A histidine in a loop of the tail fiber assembly protein from the Pseudomonas aeruginosa group is the most distinctive residue of the site considered here. It sits between a phenylalanine and a proline, near strands that carry both charged and aromatic side chains, and it faces a helical minibinder of 79 residues. All structures and binding outcomes described here are predictions, with no affinity measurements behind them.

The target sequence is: MGVRLMSQYARIFDGKVAELFETDGDITEMFHPDLIWIEIPSGLNVSIDWTWSADSGFSAPAAPTPQEIKYKALTERSALLIWAGQQIAPLQDAVDLDEATEAELVKLKEWKQYRVSLSRLDQQAGWPADIQWPVAPEVD

The starting binder sequence is: SREETRAELREIFAIIESHIEKGELEKAKKVLEEAKAEFKDEESKLFFKSIDMTILNAIKDGNKERALRRVRDHVALLD

Folding the sequences together gives this model.
């Protein structure tokens, strides 16, 4: 049995690529016929959320603006700062009550170091486009 | 009638969506298999064929978000 020729298809929903599918079969027999499947030209690397129209074919999404890149970075940092605070709070309570174990003291320091690194992300040379995200401590 | 069948399909697909949202892909598959045994008209068969491939692949990949998007896009065809 020789090498099968595979065609790549994009399913279009609301003008955007919703799904990619590769087959050597008849795609119109595999899925509901009212779904829109467009064969992807050889050599074109189409991804989810690309746009498609009959007039223009496939188009990559617009590159994000510098403002959009910064907003996304700030949003992710904010979520991680909140998460780190949630990890820190009970450990700090244990310290405050003189009930912290040695393991809890180690974890508290690790989570505080993580949170400090997050707070200083905007001091990285690559901020906000190329961020080296700190690695969170393990959650027990 | 066609409208009655589509109403039943909407109800079935809502149940399937609920199972997928909960990560219960085997239960979603079971609901689909029961529906395939009950509804034999040509329109229902088109939907079941198309959605069945989605659920089988999602079970293999563990990708509930992909499965959910595909089922919802099929439900949109009923509108």
């Amino acid at each position: 049995m020789g090498v099968r020729l595979m065609s790549q298809y994009a399913r279009i929903f609301d003008g955007k690529v919703a799904e990619l599918f590769e087959t050597d079969g008849d795609i119109t027999e595999m899925f509901h016929p009212d779904l829109i499947w467009i064969e992807i030209p050889s050599g074109l690397n189409v991804s989810i959320d690309w746009t498609w129209s009959a007039d223009s074919g496939f188009s990559a999404p617009a590159a994000p603006t510098p403002q959009e890149i910064k907003y996304k970075a700030l949003t992710e940092r904010s979520a991680l700062l909140i998460w780190a605070g949630q990890q820190i709070a009970p450990l700090q309570d244990a310290v405050d009550l003189d009930e912290a174990t040695e393991a809890e003291l180690v974890k508290l320091k690790e989570w505080k170091q993580y949170r400090v690194s997050l707070s200083r992300l905007d001091q990285q040379a690559g901020w906000p486009a190329d961020i080296q995200w700190p690695v969170a401590p393990e959650v027990d | 009638s066609r409208e009655e069948t589509r109403a039943e399909l909407r109800e079935i697909f809502a149940i399937i969506e609920s199972h997928i949202e909960k990560g219960e892909l085997e239960k979603a598959k079971k609901v689909l298999e029961e529906a395939k045994a009950e509804f034999k008209d040509e329109e229902s068969k088109l939907f079941f064929k198309s959605i069945d491939m989605t659920i089988l692949n999602a079970i293999k990949d563990g990708n509930k978000e992909r499965a959910l998007r595909r089922v919802r896009d099929h439900v949109a065809l009923l509108d």

The binder meets the target with two helices. On helix 3, Leu46 rests on target Pro33, Phe47 on His32, and Met53 on Phe21 and Phe31, while Lys49 and Ser50 hydrogen-bond to the target backbone at Glu29 and His32, respectively. On helix 4, Arg69 forms a salt bridge with target Asp49, and Asp73 with target Arg11. Binder Arg70 lies against target Glu19, close to the like charge of Arg11, and binder His74, Ala76 and Leu77 complete the packing. This design is the first reference, and a variant replaces the reference only by improving on it.

The variant Arg69→Asn/Asp73→Met is expected to be a much weaker binder. It removes the charges that pair with target Asp49 and Arg11, and it cannot be placed reliably on the target. Loss of these salt bridges is a plausible cause, although their separate contributions are unknown.

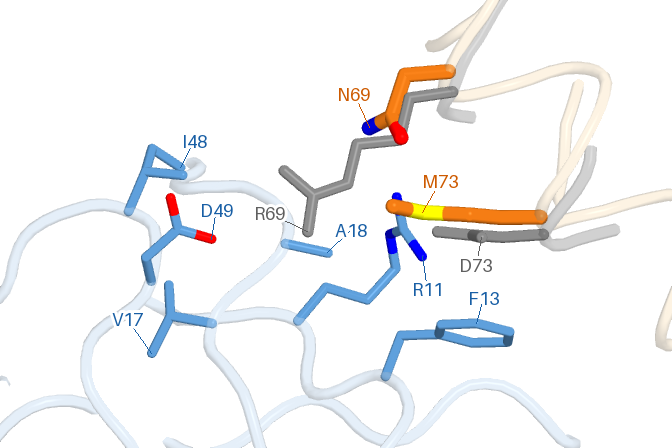
Arg69→Asn/Asp73→Met is overlaid on the reference pose near target Arg11, Phe13 and Asp49, with old side chains in gray, new ones in orange and target residues in blue. The close-ups each come from a single predicted structure, whose polar contacts are dashed; the text follows the consensus of the predictions, so the two can differ.

Phe47→His/Met53→Tyr/Arg69→Ile/Asp73→Tyr is strongly disfavored by the calculation. The same charges disappear, while the side chains facing target His32, Phe21 and Phe31 change in polarity or shape. No dependable complex emerges, which suggests that added bulk does not make up for the lost charge pairing.

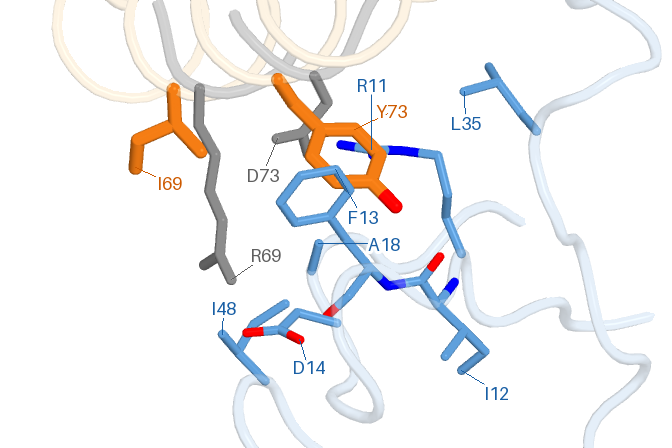
Arg69→Ile/Asp73→Tyr is overlaid on the reference pose near target Arg11, Phe13 and Ala18.

With Leu46→Val/Asp73→Asn, predicted binding is much weaker, and the binder's position is uncertain. Valine has less reach toward target Pro33. Asparagine keeps roughly the shape of aspartate but cannot form a salt bridge with target Arg11, so charge may matter here, although the valine could share the blame.

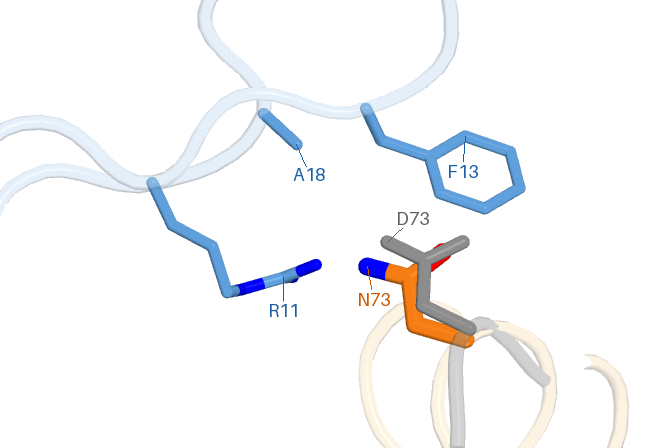
Asp73→Asn is set on the reference pose beside target Arg11 and Phe13.

The calculation heavily disfavors Phe47→Leu/Arg69→Pro/Arg70→Tyr/Leu77→Gln. Proline removes the partner of target Asp49 and probably distorts helix 4, while glutamine brings a polar group to where leucine nestles against target His32, Asp34 and Leu35. The new contacts cannot be established.

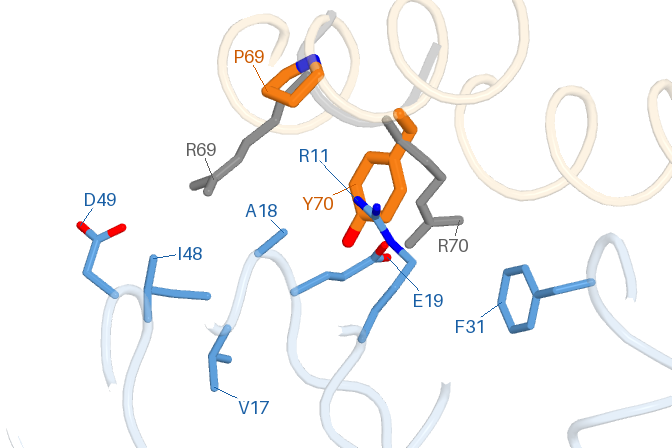
Arg69→Pro/Arg70→Tyr is overlaid on the reference pose near target Arg11, Glu19 and Asp49.

The variant Leu46→Lys/Phe47→Tyr/Met53→Asn/Arg66→Lys is expected to be a much stronger binder and becomes the reference. Asn53 gives up methionine's contact with target Phe21 but keeps Phe31 and adds a hydrogen bond to the backbone of Met30. Lys46 lies along both target His32 and Pro33, Tyr47 retains the contact with His32, and Lys66 has no persistent partner. Elsewhere, binder Lys49 settles against target Glu29, and binder Arg70 is no longer close to target Arg11. A short amide may suit this edge of the site by satisfying exposed backbone, but the gain belongs to the four mutations together.

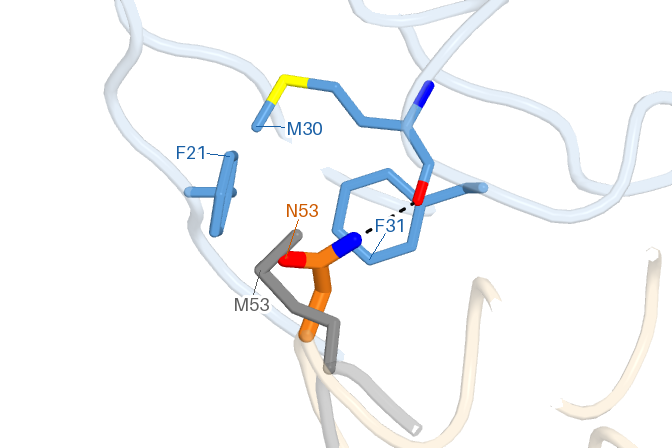
Met53→Asn is shown with target Phe21, Met30 and Phe31.

Against this reference, Lys46→Arg/Arg70→Glu is sharply disfavored and lacks a well-defined binding mode. Binder Arg70 now forms a salt bridge with target Glu19, so glutamate would turn an attraction into a repulsion. The broader tip of Arg46 may also fit less well against target His32 and Pro33.

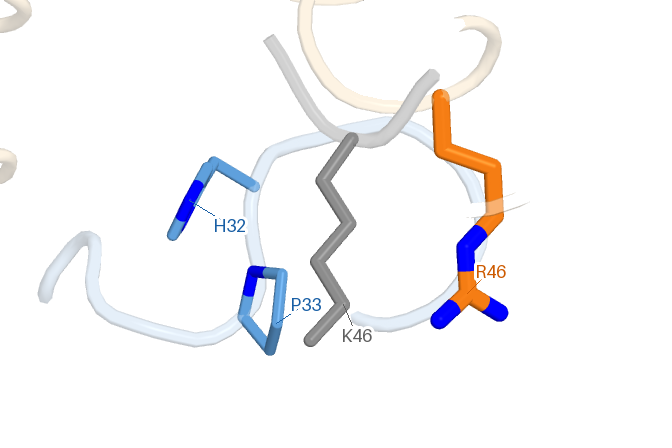
Lys46→Arg is set on the reference pose beside target His32 and Pro33.

Lys46→Gln/Lys49→Glu/Asn53→Lys/Arg69→Lys is predicted to bind far more weakly. Binder Glu49 would bring a negative charge next to target Glu29, and Lys53 replaces the amide that bonds to the backbone of target Met30. Either could contribute, but the modelled complex is too uncertain to tell.

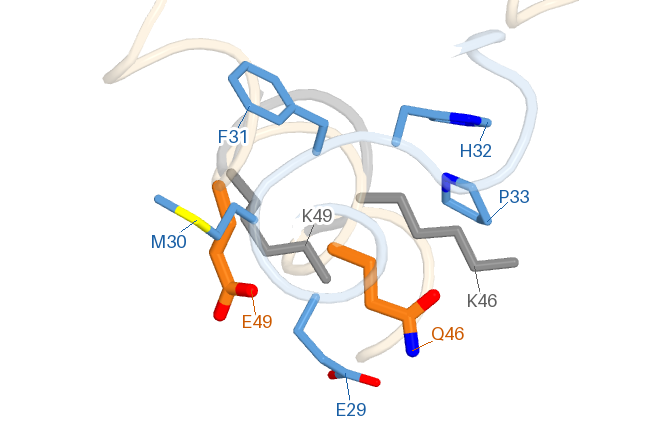
Lys46→Gln/Lys49→Glu is overlaid on the reference pose near target Glu29, His32 and Pro33.

For Lys22→Arg/Asn53→Trp/Arg69→Lys/Leu77→Ile, the calculation is also very unfavorable, yielding no reliable placement. Binder residue 22 has no lasting target contact to lose. Tryptophan is probably too large to reproduce asparagine's fit at target Met30 and Phe31, and isoleucine changes the shape presented to target Leu35.

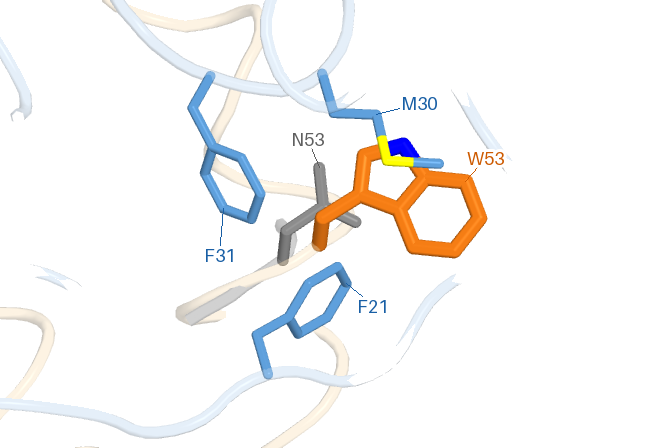
Asn53→Trp appears beside target Phe21, Met30 and Phe31.

Lys46→Met/Ser50→Asn/Arg70→Leu/Leu77→Val is expected to be a far weaker binder, with unresolved contacts. In the reference, the small Ser50 fits against target Phe31 and bonds to the His32 backbone, an arrangement that asparagine may crowd. Leu70 cannot pair with the charge of target Glu19, and Val77 offers the loop less surface.

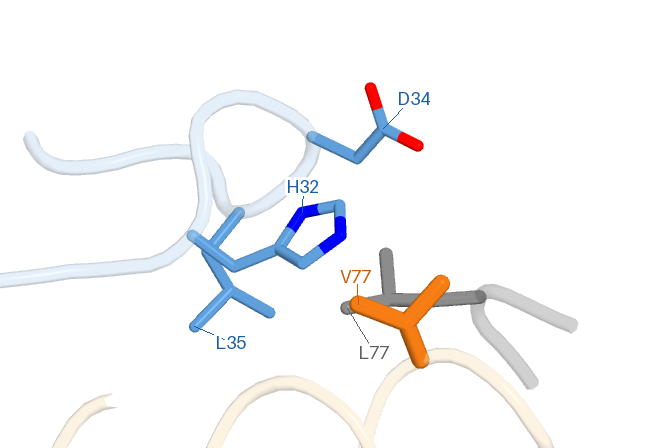
Leu77→Val is shown with target His32, Asp34 and Leu35.

The combination Lys46→Arg/Arg70→Tyr/Asp73→Asn/Leu77→Phe is strongly disfavored. It eliminates the charged partners of target Glu19 and Arg11 and introduces a rigid ring beside target Leu35. Disturbing charge and shape together may explain why the binder finds no convincing position.

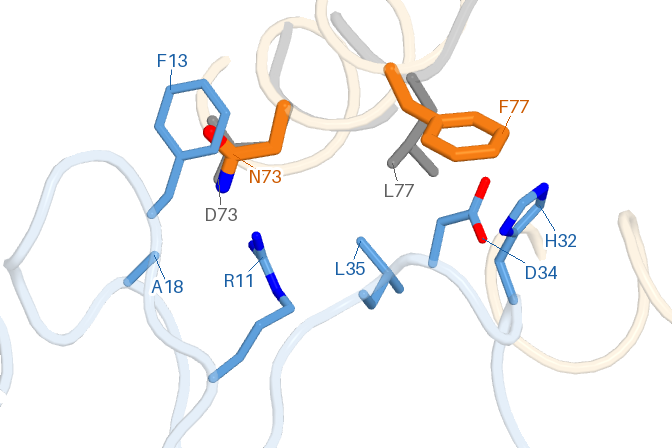
Asp73→Asn/Leu77→Phe is overlaid on the reference pose near target Arg11, Phe13, His32 and Leu35.

Lys46→Arg/Arg70→Lys/Leu77→Met gives much weaker predicted binding. Each mutation preserves the charge or hydrophobic character presented to target Pro33, Glu19 or Leu35, yet no trustworthy complex results. The contacts do not explain so large an effect, though exact side-chain geometry may matter.

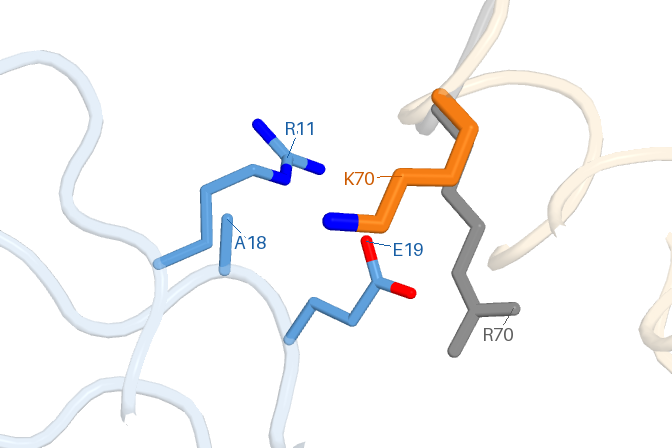
Arg70→Lys is set on the reference pose beside target Arg11, Ala18 and Glu19.

The variant Tyr47→His/Asn53→His/Arg69→Gln/Ala76→Ile is disfavored by a wide margin. Glutamine cannot keep the salt bridge to target Asp49, isoleucine may crowd target Phe13, and the histidines alter the groups that meet target His32 and Met30. With the binder's placement uncertain, these remain inferences.

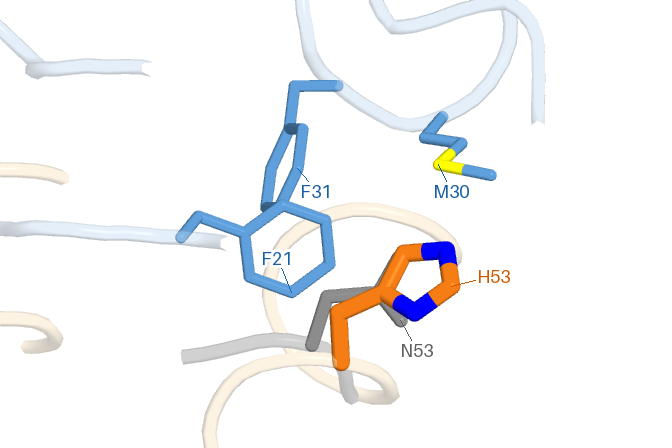
Asn53→His is drawn with target Phe21, Met30 and Phe31.

Tyr47→His/Arg70→Trp is likewise expected to be a much weaker binder. A smaller ring faces target His32, and a bulky neutral one replaces the partner of target Glu19. No clear binding mode is found, suggesting that nearby hydrophobic target residues offer tryptophan too little in return.

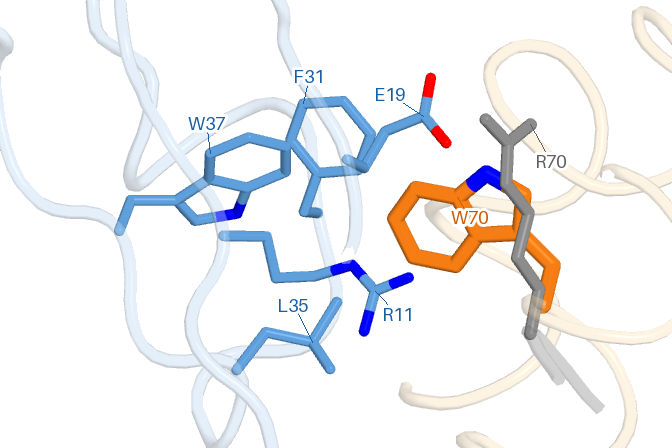
Arg70→Trp is overlaid on the reference pose near target Glu19, Phe31, Leu35 and Trp37.

Lys30→Glu/Leu56→Lys is favored by the calculation, and both mutations pass into the reference. Neither binder position, on helices 2 and 3 respectively, makes sustained contact with the target before or after the change. The contacts therefore leave the gain unexplained, although an effect on the binder's own surface or stability is possible.

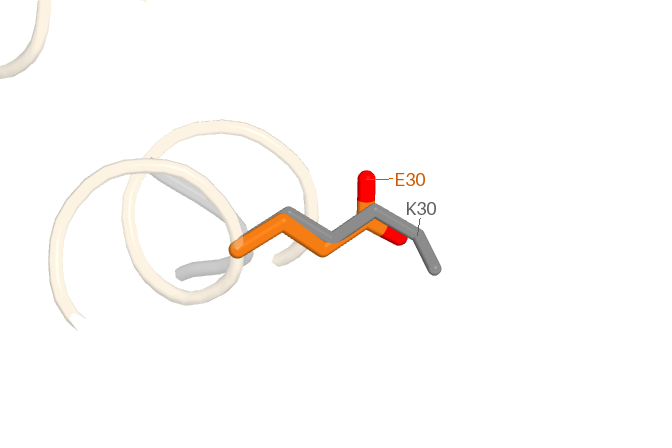
Lys30→Glu is shown with the old binder overlaid on the variant's pose and no target residue close enough to draw.

With Asn53→Tyr/Thr54→Gly/Asp61→Tyr/Asp73→Trp, the design is predicted to bind far more weakly and cannot be positioned with confidence. In the reference, Asn53 and Thr54 hydrogen-bond to target Met30 and Glu19, Asp73 pairs with target Arg11, and Asp61 only grazes target Leu20. Those polar bonds are probably lost, and glycine may loosen helix 3.

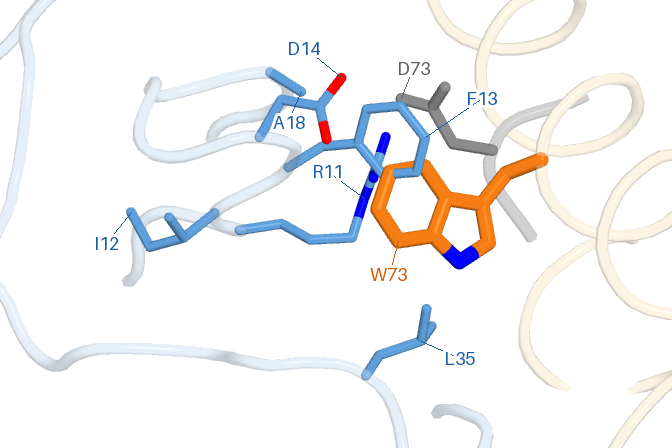
Asp73→Trp is set on the reference pose near target Arg11, Phe13 and Leu35.

Tyr47→Arg/Arg70→Lys/Asp73→Leu is heavily disfavored. It removes the aromatic ring from target His32, shortens the side chain against target Glu19 and deprives target Arg11 of its acidic partner. The new contacts are undetermined, but the result agrees with the other replacements of binder Asp73.

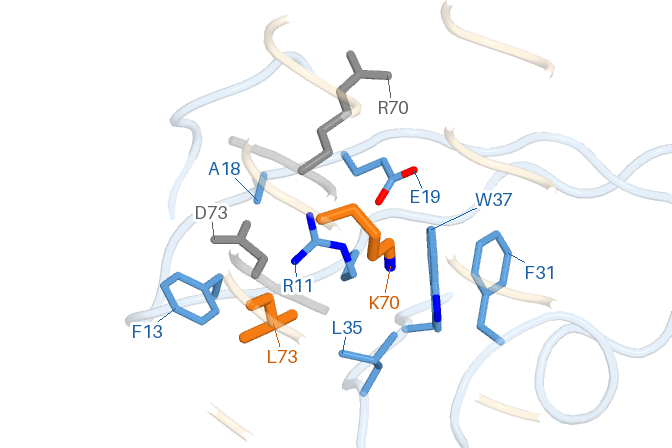
Arg70→Lys/Asp73→Leu is overlaid on the reference pose near target Arg11, Phe13 and Glu19.

Glu17→Asp/Lys45→Leu/Ile59→Lys is expected to be a stronger binder and becomes the reference. None of these binder positions steadily touches the target in either form, but contacts shift elsewhere. Binder Lys66 now lies against target Glu19 and hydrogen-bonds to the Leu20 backbone, and binder Arg69 gains packing against target Ala18. In exchange, binder Lys46 leaves target His32, Lys49 leaves target Met30, and Thr54 loses its bond to target Glu19. The benefit may thus be indirect, arising from how the helices sit on the site.

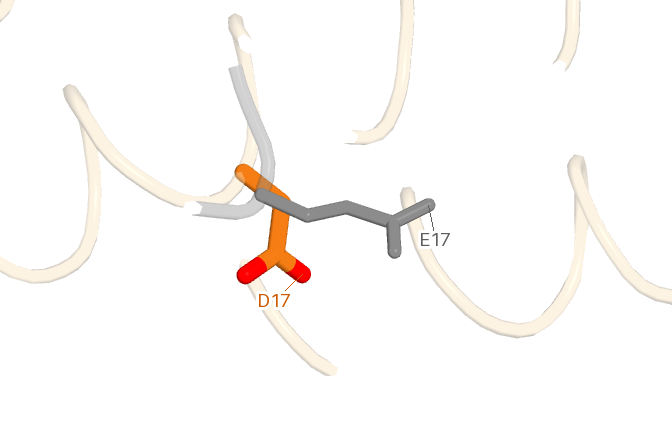
Glu17→Asp is shown on the binder, with no target residue near enough to draw.

This variant is the best overall and is strongly favored over the starting design by the calculation. It carries Glu17→Asp/Lys30→Glu/Lys45→Leu/Leu46→Lys/Phe47→Tyr/Met53→Asn/Leu56→Lys/Ile59→Lys/Arg66→Lys, and its interface is predicted with confidence.

Its sequence is: SREETRAELREIFAIIDSHIEKGELEKAKEVLEEAKAEFKDEESLKYFKSIDNTIKNAKKDGNKEKALRRVRDHVALLD

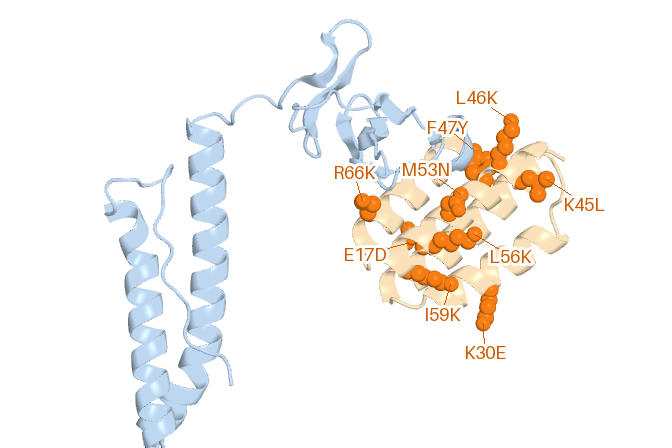
The whole final complex is shown with the target in pale blue, the binder in pale orange and side chains that differ from the start as orange spheres.

Against this target, the predictions favor a helix 3 that follows the segment around target His32 and bonds to its backbone. This means an aromatic ring at binder position 47, a long side chain such as lysine at 46 against target Pro33, and hydrogen bonds from Lys49, a small Ser50 and a compact Asn53. Binder Asn57 covers target Phe21 in the best design.

On helix 4, they favor aspartate at 73 for target Arg11, arginine at 70 for target Glu19, and lysine at 66 reaching the target Leu20 backbone. A small Ala76 meets target Phe13, while His74 and Leu77 pack against target Leu35. Binder Arg69 is retained against target Ala18, although its salt bridge to Asp49 is absent from the final model.

The predictions argue against removing the charge at binder position 73, replacing Arg70 or Leu77 even conservatively, and putting a ring or lysine at 53. Each of these appears only alongside other mutations, so none is individually shown to be harmful. With the central contacts preserved, mutations outside the interface can bring further predicted gains.